The antibody covered a patch of a bacterial GIY-YIG domain-containing protein made up of a strand edge, two neighbouring helices and the C-terminal tail. This surface mixed nonpolar side chains with charged groups and exposed backbone.

Target sequence: MRCFLYILKSLKDQEYYIGIAEDVEKRLKQHNAGKTFSTRSRRPFLLIYEEEHPTREAARKREMFLKSYAGVKEKRKIVNRIKNIGL

Starting antibody Fv: VH: EVQLVESGGGLVQPGGSLRLSCAASGFSLSTYPMHWVRQAPGKGLEWVASIIPQLGKTYYADSVKGRFTISADTSKNTAYLQMNSLRAEDTAVYYCARYSLSAEELGSLAYWGQGTLVTVSS VL: DIQMTQSPSSLSASVGDRVTITCRASQSISDYLAWYQQKPGKAPKLLIYSASYLASGVPSRFSGSRSGTDFTLTISSLQPEDFATYYCQQNYNFRWTFGQGTKVEIK

Predicted starting complex, target first:
């Protein structure tokens, strides 16, 4: 089953949140409705990036990479690209 | 399925005004940015304006800045282009379009409406 | 603004021909370039994104490449449905610019 890696920008603290979901718009609504404890205090969020993967396992591996020290350079590259196109 | 439907085009005199609409379905304008691109008859494509509704950010091509205003009503899932002080060179088919927020596809317009014709003529 | 100079402006070709269209950016834009196909009376259709990746549903006879600031769209064997106008677009920044287009006509 297809799964997405997504990146949100907190409009409260201007920092990012990386997650995975099968339905990103539904998940974004849950975050902004305060239904996710870990992000509740950082609302509201803007979806700035999504990336399709063929399985949840693949999306999870990508998420772990981008959250790790090894993925810092790539995460920064993605964020800079997003800023350059006006997001 | 993603769909974009423009409306509001027509014939208008120079100096006049017109408002175009872009009705979106299959996605939420509160989530994805929206863009206007125009094409004068027999000419190429020109980016006109962009909106990111959640941030209140708008961007305009220099050729329309100060005369055109892009806006969105997320409750109606509709974007608008208010065109004031129209000139003959604004005559074009106006398309609304958006890109996927996927990695390699950022800025590449995968989704387009059918276009609406604006004619500015005496 | 980044200027995109597209060549040729038009070309005539026969079914089965190899067709090459070029687009040059006035500055470095990395791989942030898309190609579009447009038929009369229709909206543009995305063919290639990020210089070389085929959009969903696009036939494999289409390919894109980059050498520095020079970008190439190639149709390896032209089909009847490929007679159209083609545009490049830089999306390196938010102020998008397009090439002036290349009309591919039946010889």
């Amino acid at each position: 089953m297809r799964c997405f890696l997504y990146i949100l920008k907190s409009l409260k603290d201007q920092e990012y949140y990386i997650g995975i979901a099968e339905d990103v718009e539904k998940r974004l609504k849950q975050h902004n409705a305060g239904k996710t404890f870990s992000t509740r205090s950082r609302r509201p969020f803007l979806l700035i990036y999504e990336e399709e993967h063929p399985t949840r396992e693949a999306a999870r591996k990508r998420e772990m990479f981008l959250k790790s020290y090894a993925g810092v350079k790539e995460k920064r590259k993605i964020v800079n690209r997003i800023k350059n196109i006006g997001l | 399925e993603v769909q974009l439907v423009e409306s509001g085009g027509g014939l208008v005199q120079p100096g006049g005004s017109l408002r175009l609409s872009c009705a979106a379905s299959g996605f939420s304008l509160s989530t994805y940015p929206m863009h206007w691109v125009r094409q004068a008859p027999g000419k190429g494509l020109e980016w006109v304006a962009s909106i990111i509704p959640q941030l209140g950010k708008t961007y305009y091509a220099d050729s329309v800045k100060g005369r055109f205003t892009i806006s969105a009503d997320t409750s109606k899932n509709t974007a608008y282009l208010q065109m004031n002080s129209l000139r003959a060179e604004d005559t074009a088919v106006y398309y609304c379009a958006r890109y996927s927020l996927s990695a390699e596809e950022l800025g590449s317009l995968a989704y387009w409406g059918q276009g609406t014709l604006v004619t500015v003529s005496s | 603004d980044i200027q995109m100079t597209q060549s040729p402006s038009s070309l005539s070709a026969s079914v089965g021909d190899r067709v090459t269209i070029t687009c040059r950016a006035s500055q470095s834009i990395s791989d942030y370039l898309a190609w579009y196909q447009q038929k009369p009376g229709k909206a543009p259709k995305l063919l290639i994104y990020s210089a070389s990746y085929l959009a969903s549903g696009v036939p494999s006879r289409f390919s894109g490449s980059r050498s520095g600031t020079d970008f190439t769209l190639t149709i390896s064997s032209l089909q009847p449905e490929d007679f159209a106008t083609y545009y490049c677009q830089q999306n390196y920044n938010f102020r998008w610019t397009f090439g002036q287009g290349t009309k591919v006509e039946i010889k």

All structures and binding effects described here came from computational prediction, not laboratory measurement. Antibody residues are marked VH or VL and numbered sequentially along each chain; unmarked residues are the target's.

## VH position 55

The first mutation, VH p.Leu55Trp, replaced a CDR-H2 leucine that lay against Leu11 and Leu46. In the model, the mutant looked like an improvement and became the best design so far. Tryptophan kept both partners, and its broad ring probably covered them more fully.

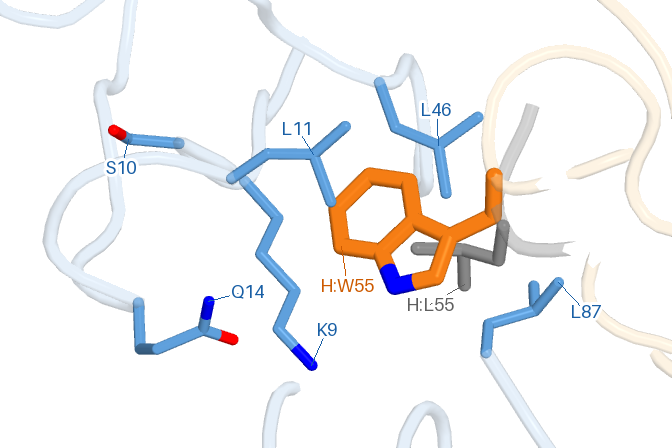
VH p.Leu55Trp near Leu11, Leu46 and Leu87, with the old side chain gray, the new one orange and target residues blue. Each close-up shows one of several predicted models, with close polar atoms joined by dashes; the discussion ignores those that don't recur across predictions.

## VH position 31

VH p.Thr31Arg changed a CDR-H1 threonine that touched Glu25, Leu28 and Leu47. Computed binding was far weaker, and no reliable arrangement of the complex emerged. Arginine might have complemented Glu25, but was perhaps too long and polar to fit beside the leucines.

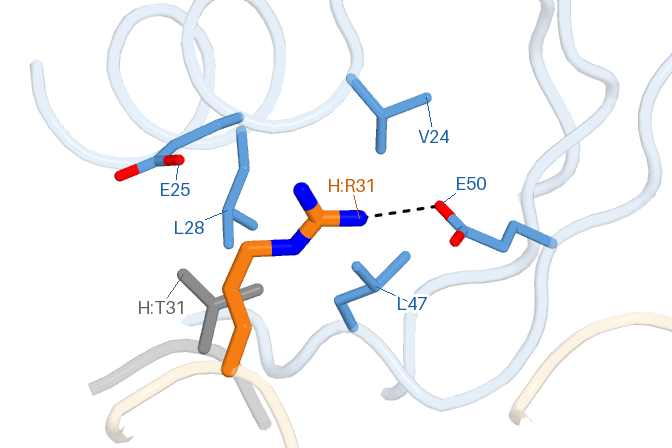
VH p.Thr31Arg near Glu25, Leu28 and Leu47.

## VH position 103 and VL position 96

VH p.Ala103Ser altered a CDR-H3 contact with Tyr49, while VL p.Trp96Tyr replaced a CDR-L3 residue that grazed Ile85. In short, predicted binding was much worse. The serine hydrogen-bonded to Tyr49 and the tyrosine rested on Ile85, but VL Phe94 lost its backbone hydrogen bond to Asn84. Losses elsewhere may have outweighed the local gains; neither mutation could be blamed individually.

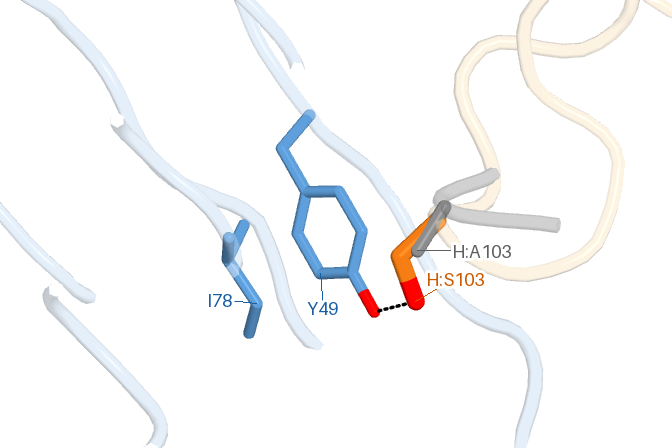
VH p.Ala103Ser near Tyr49 and Ile78.

## VL position 93

VL p.Asn93Gly removed a side chain that only brushed Asn84 and Ile85. The predicted change in binding was a decrease. Glycine remained equally peripheral, while neighbouring VL Phe94 came away from Ile85 and VH Leu101 from Ile48. Added loop flexibility might have been responsible.

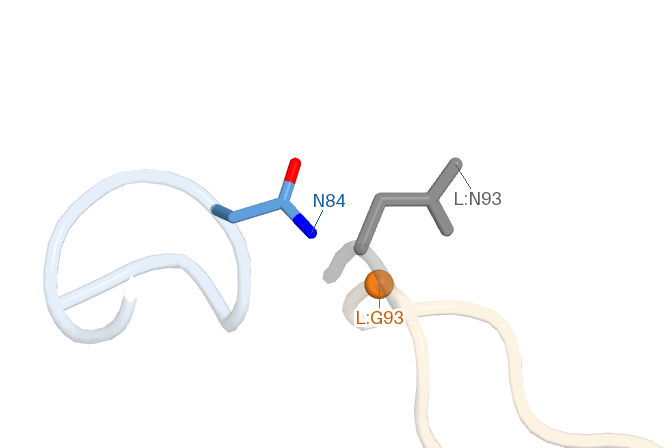
VL p.Asn93Gly near Asn84.

## VH position 54 and VL position 93

VL p.Asn93Gly was next paired with VH p.Gln54Met, at a CDR-H2 glutamine lying on Leu46. The modelled mutant looked like a step forward and became the best design so far. Methionine kept the Leu46 contact, and VH Tyr99 settled against Ile85. Since the glycine alone had been unfavorable, the gain probably depended on methionine, a better chemical match for leucine than an amide.

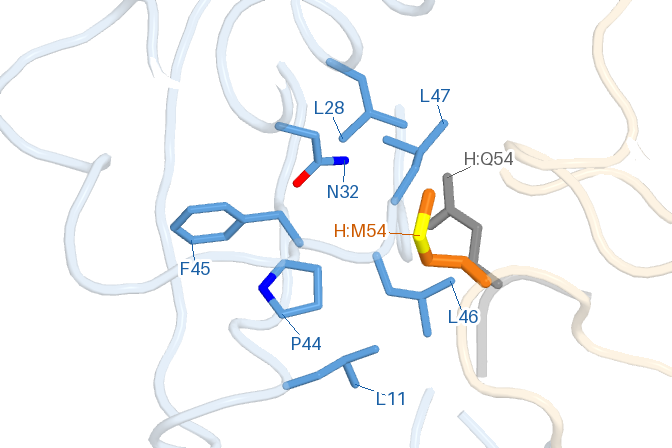
VH p.Gln54Met near Leu11, Pro44 and Leu46.

## VH positions 31 and 101

VH p.Thr31Lys replaced the threonine beside Leu28 and Leu47, which also hydrogen-bonded to Glu25. VH p.Leu101Arg replaced a CDR-H3 leucine that lay along Leu47, Ile48 and Tyr49 and paired its backbone with Glu50. Calculation gave much weaker binding, with no dependable placement of the antibody. Either long, charged side chain could have disrupted these largely nonpolar contacts.

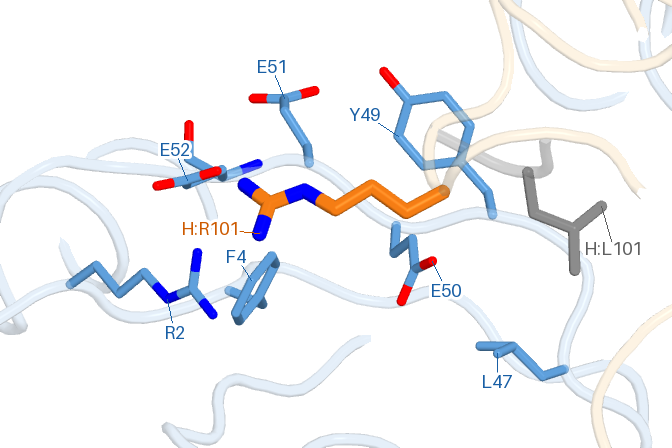
VH p.Leu101Arg, overlaid on the earlier design's pose, near Leu47, Tyr49 and Glu50.

## VH position 101

VH p.Leu101Ser shortened that same leucine on the Leu47–Tyr49 strand. Put briefly, the prediction was far worse binding. Serine retained the backbone pairing and added a hydrogen bond to Glu50, but gave up the nonpolar packing. The extra bond apparently could not pay for uncovering the strand.

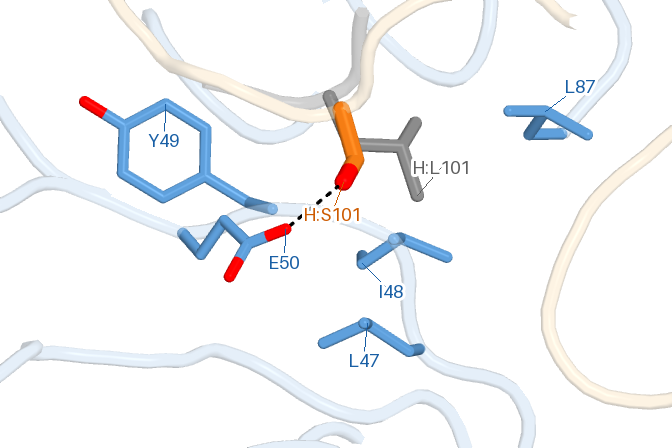
VH p.Leu101Ser near Leu47, Ile48, Tyr49 and Glu50.

## VH positions 59 and 107

VH p.Tyr59Phe altered a CDR-H2 tyrosine that touched Gly86 and hydrogen-bonded to its backbone. VH p.Gly107Leu enlarged a CDR-H3 residue that skimmed Arg81 and Ile85. Predicted affinity decreased. The leucine reached Arg81, Ile82 and Ile85, but phenylalanine made no lasting contact, and VL Tyr92 lost its backbone bond to Arg81. Either the missing hydroxyl or crowding at the helix could have contributed.

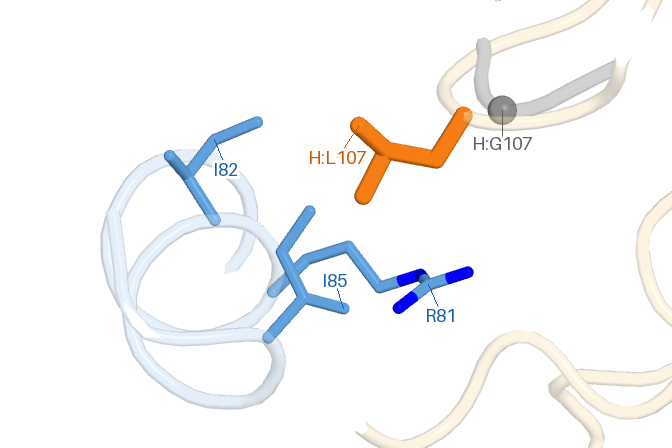
VH p.Gly107Leu near Arg81, Ile82 and Ile85.

## VH position 59 and VL position 94

VH p.Tyr59Gln replaced the tyrosine at Gly86, and VL p.Phe94Leu changed a residue whose backbone bonded to Asn84. In the model, the mutant looked like a wash and was set aside. Glutamine had no stable partner, and leucine traded the Asn84 bond for contact with Gly86. New contacts from VH Tyr99 to Ile85 and Leu87 may have offset the losses.

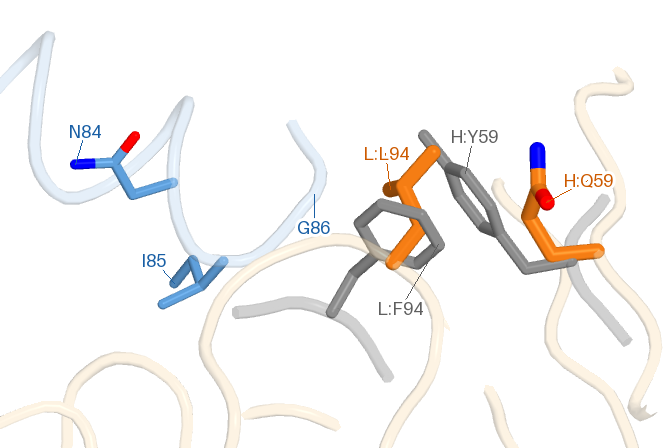
VL p.Phe94Leu and VH p.Tyr59Gln near Asn84, Ile85 and Gly86.

## VH positions 99 and 103

VH p.Tyr99Gln removed a CDR-H3 ring from Ile85, and VH p.Ala103Ser again changed the alanine on Tyr49. Computed binding was far tighter, making this the best design so far. Glutamine scarcely reached Ile85, while serine touched Tyr49 and Glu51 and paired its backbone with Glu50. VH Pro33, Trp55 and Leu106 gained contacts with Leu87, Leu46 and Tyr49, respectively. The loop may have seated better along the strand, but serine had also appeared in a poor mutant, so credit belonged to the pair.

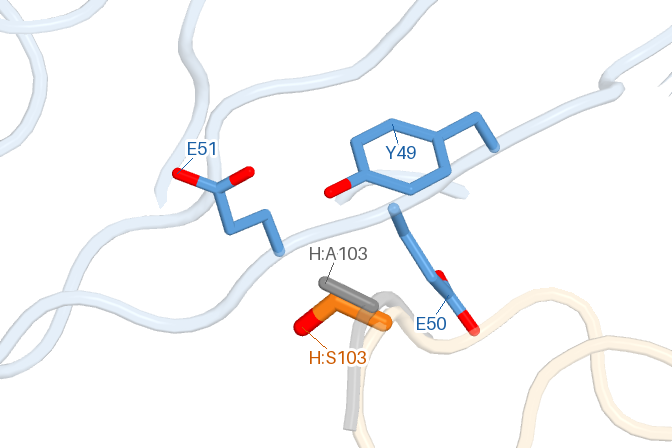
VH p.Ala103Ser near Tyr49, Glu50 and Glu51.

## VH position 29 and VL position 96

VH p.Leu29Val, in CDR-H1, and VL p.Trp96Tyr changed residues without consistent target contacts. The verdict was essentially no change in predicted binding, and neither was kept. Valine stayed out of contact, while tyrosine hydrogen-bonded to the Ile85 backbone. VH Trp55 lost Leu46, perhaps cancelling any gain.

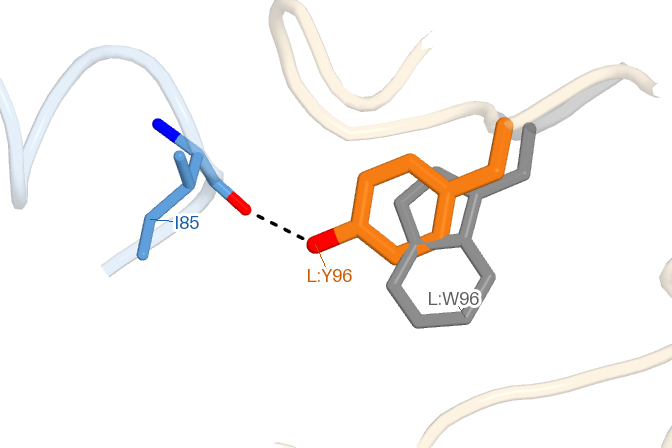
VL p.Trp96Tyr near Ile85.

## VH position 106

VH p.Leu106Phe enlarged a CDR-H3 leucine nestled among Tyr49, Arg81, Ile82 and Ile85. No appreciable change in binding was predicted, so leucine stayed. Phenylalanine had the same partners, suggesting that this site between strand and helix accepted either hydrophobic shape.

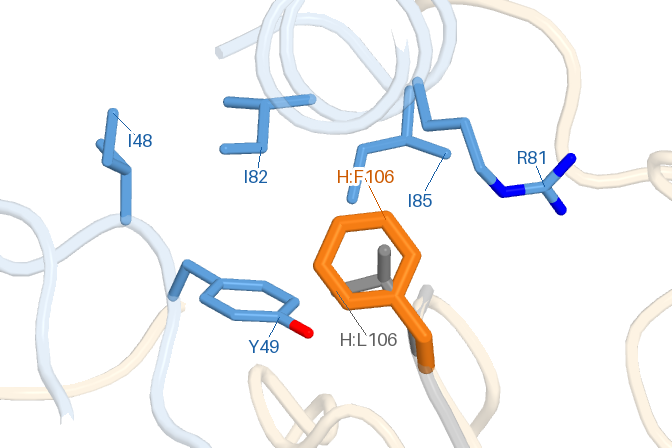
VH p.Leu106Phe near Tyr49, Arg81, Ile82 and Ile85.

## VL position 32

VL p.Tyr32Leu replaced a CDR-L1 tyrosine that lay against Arg81, Asn84 and Ile85 and hydrogen-bonded to Asn84. The modelled mutant looked no better or worse and was not adopted. Leucine still touched Asn84 and Ile85 but lost Arg81 and the hydrogen bond, which presumably contributed little.

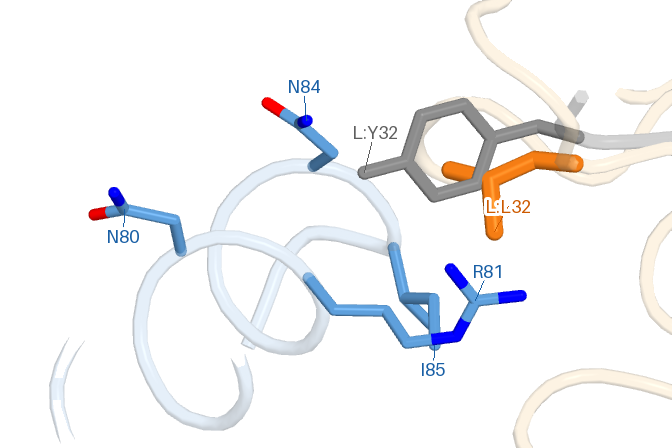
VL p.Tyr32Leu near Arg81, Asn84 and Ile85.

## VH position 52 and VL position 94

VH p.Ile52Val trimmed a CDR-H2 side chain touching Leu46 and Leu87, and VL p.Phe94Met replaced a ring now resting on Gly86. Computed binding was about the same, and the pair was dropped. Valine kept both partners, and methionine reached Leu87 as well as Gly86. Both probably preserved enough nonpolar cover.

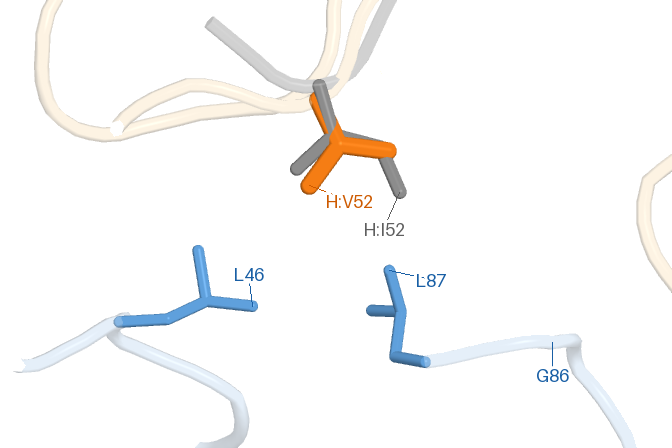
VH p.Ile52Val near Leu46, Gly86 and Leu87.

## VH positions 55 and 102

VH p.Trp55Leu reverted the tryptophan spanning Leu11, Leu46 and Leu87, while VH p.Ser102Asp changed a CDR-H3 serine at the fringe of Glu50. In sum, binding was predicted to be much worse. Leucine retained only Leu46, and aspartate hardly touched Tyr49 or Glu50. Reduced packing and repulsion from Glu50 were both plausible causes.

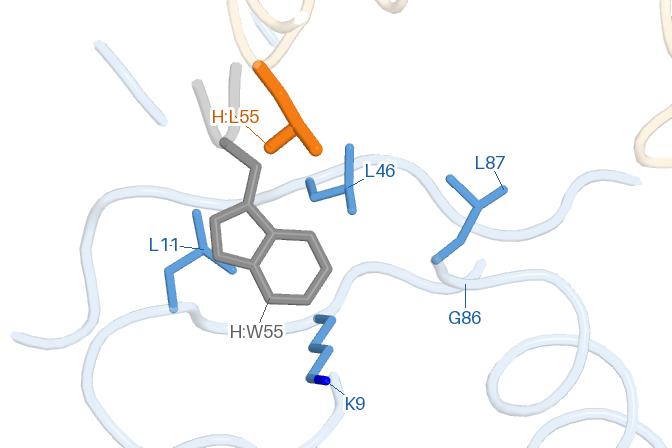
VH p.Trp55Leu near Leu11, Leu46 and Leu87.

## VH positions 55 and 101

The same VH p.Trp55Leu reversion accompanied VH p.Leu101Ile, at the leucine that covered Leu47 and Ile48 and bonded to the Glu50 backbone. The predicted effect was a decrease in binding. Isoleucine preserved those contacts, but VH Leu55 missed Leu87, and VH Tyr32 no longer packed against Leu47 or Glu50. The first mutant's result pointed to the missing tryptophan, although isoleucine's branching could also have mattered.

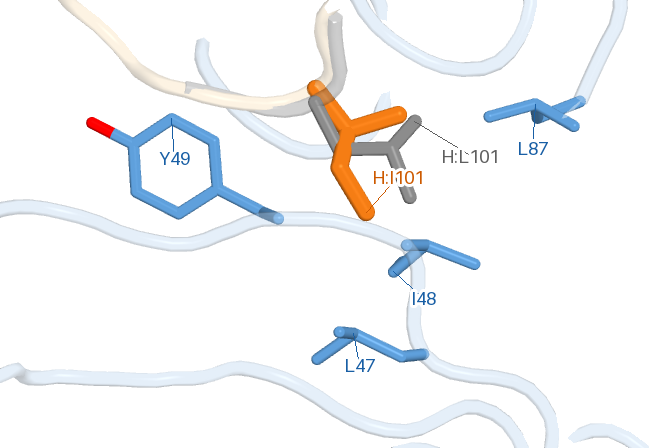
VH p.Leu101Ile near Leu47, Ile48 and Tyr49.

## VH position 101 and VL position 93

VH p.Leu101Trp enlarged the leucine on Leu47 and Ile48, and VL p.Gly93Thr replaced a glycine whose backbone now bonded to Asn84. In the model, the mutant looked like a large step backward. The antibody shifted, with tryptophan lying on Ile48, Tyr49 and Glu50, and both positions lost their backbone hydrogen bonds. The ring may have been too bulky, or threonine may have reshaped its loop.

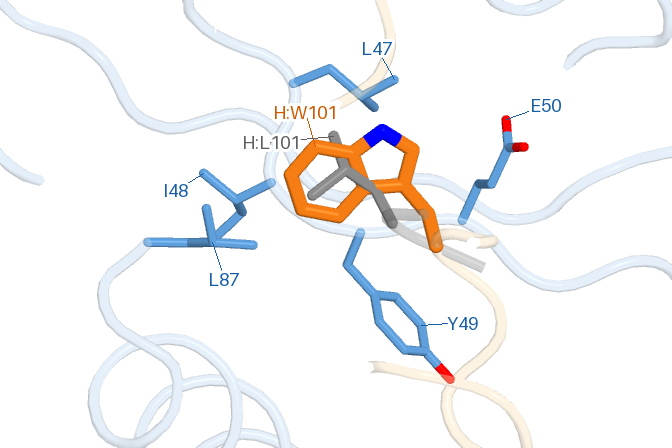
VH p.Leu101Trp near Leu47, Ile48, Tyr49 and Glu50.

## What the predictions favored

The best design overall carried VH p.Gln54Met, p.Leu55Trp, p.Tyr99Gln and p.Ala103Ser, together with VL p.Asn93Gly. Its interface was modelled with confidence, and its predicted binding was far better than at the start.

Final sequence: VH: EVQLVESGGGLVQPGGSLRLSCAASGFSLSTYPMHWVRQAPGKGLEWVASIIPMWGKTYYADSVKGRFTISADTSKNTAYLQMNSLRAEDTAVYYCARQSLSSEELGSLAYWGQGTLVTVSS VL: DIQMTQSPSSLSASVGDRVTITCRASQSISDYLAWYQQKPGKAPKLLIYSASYLASGVPSRFSGSRSGTDFTLTISSLQPEDFATYYCQQNYGFRWTFGQGTKVEIK

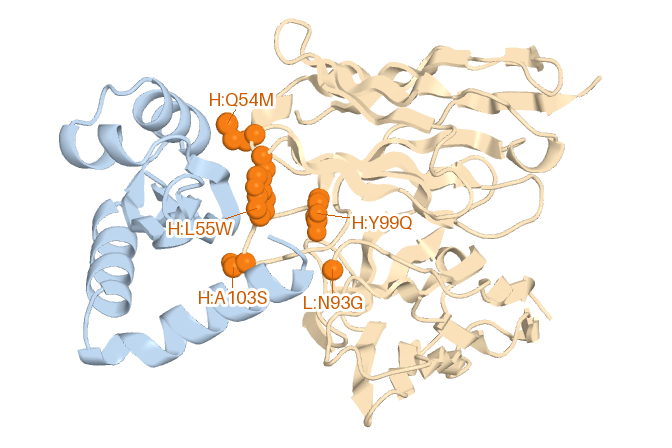
The whole final complex, with the target pale blue, the antibody pale orange and side chains differing from the start shown as orange spheres.

The predictions favored generous nonpolar cover for Leu11, Leu46 and Leu87, supplied by VH Trp55, Met54 and Ile52. Along the strand, they favored leucine at VH 101 over Leu47 and Ile48, with VH 101 and 103 bonding to the Glu50 backbone. VH Ser103 was favored in combination with VH Gln99, and compact VH Thr31 suited the space between Glu25 and Leu47.

The C-terminal helix was more tolerant. It accepted leucine or phenylalanine at VH 106 and tyrosine or leucine at VL 32, while VL Asp31 formed a salt bridge with Arg81 and VL Gly93 bonded to the Asn84 backbone.

The predictions argued against long, positively charged residues at VH 31, replacing VH Leu101 and shrinking VH Trp55, and possibly against an acid near Glu50. Above all, they favored preserving nonpolar packing and strand pairing over adding isolated hydrogen bonds.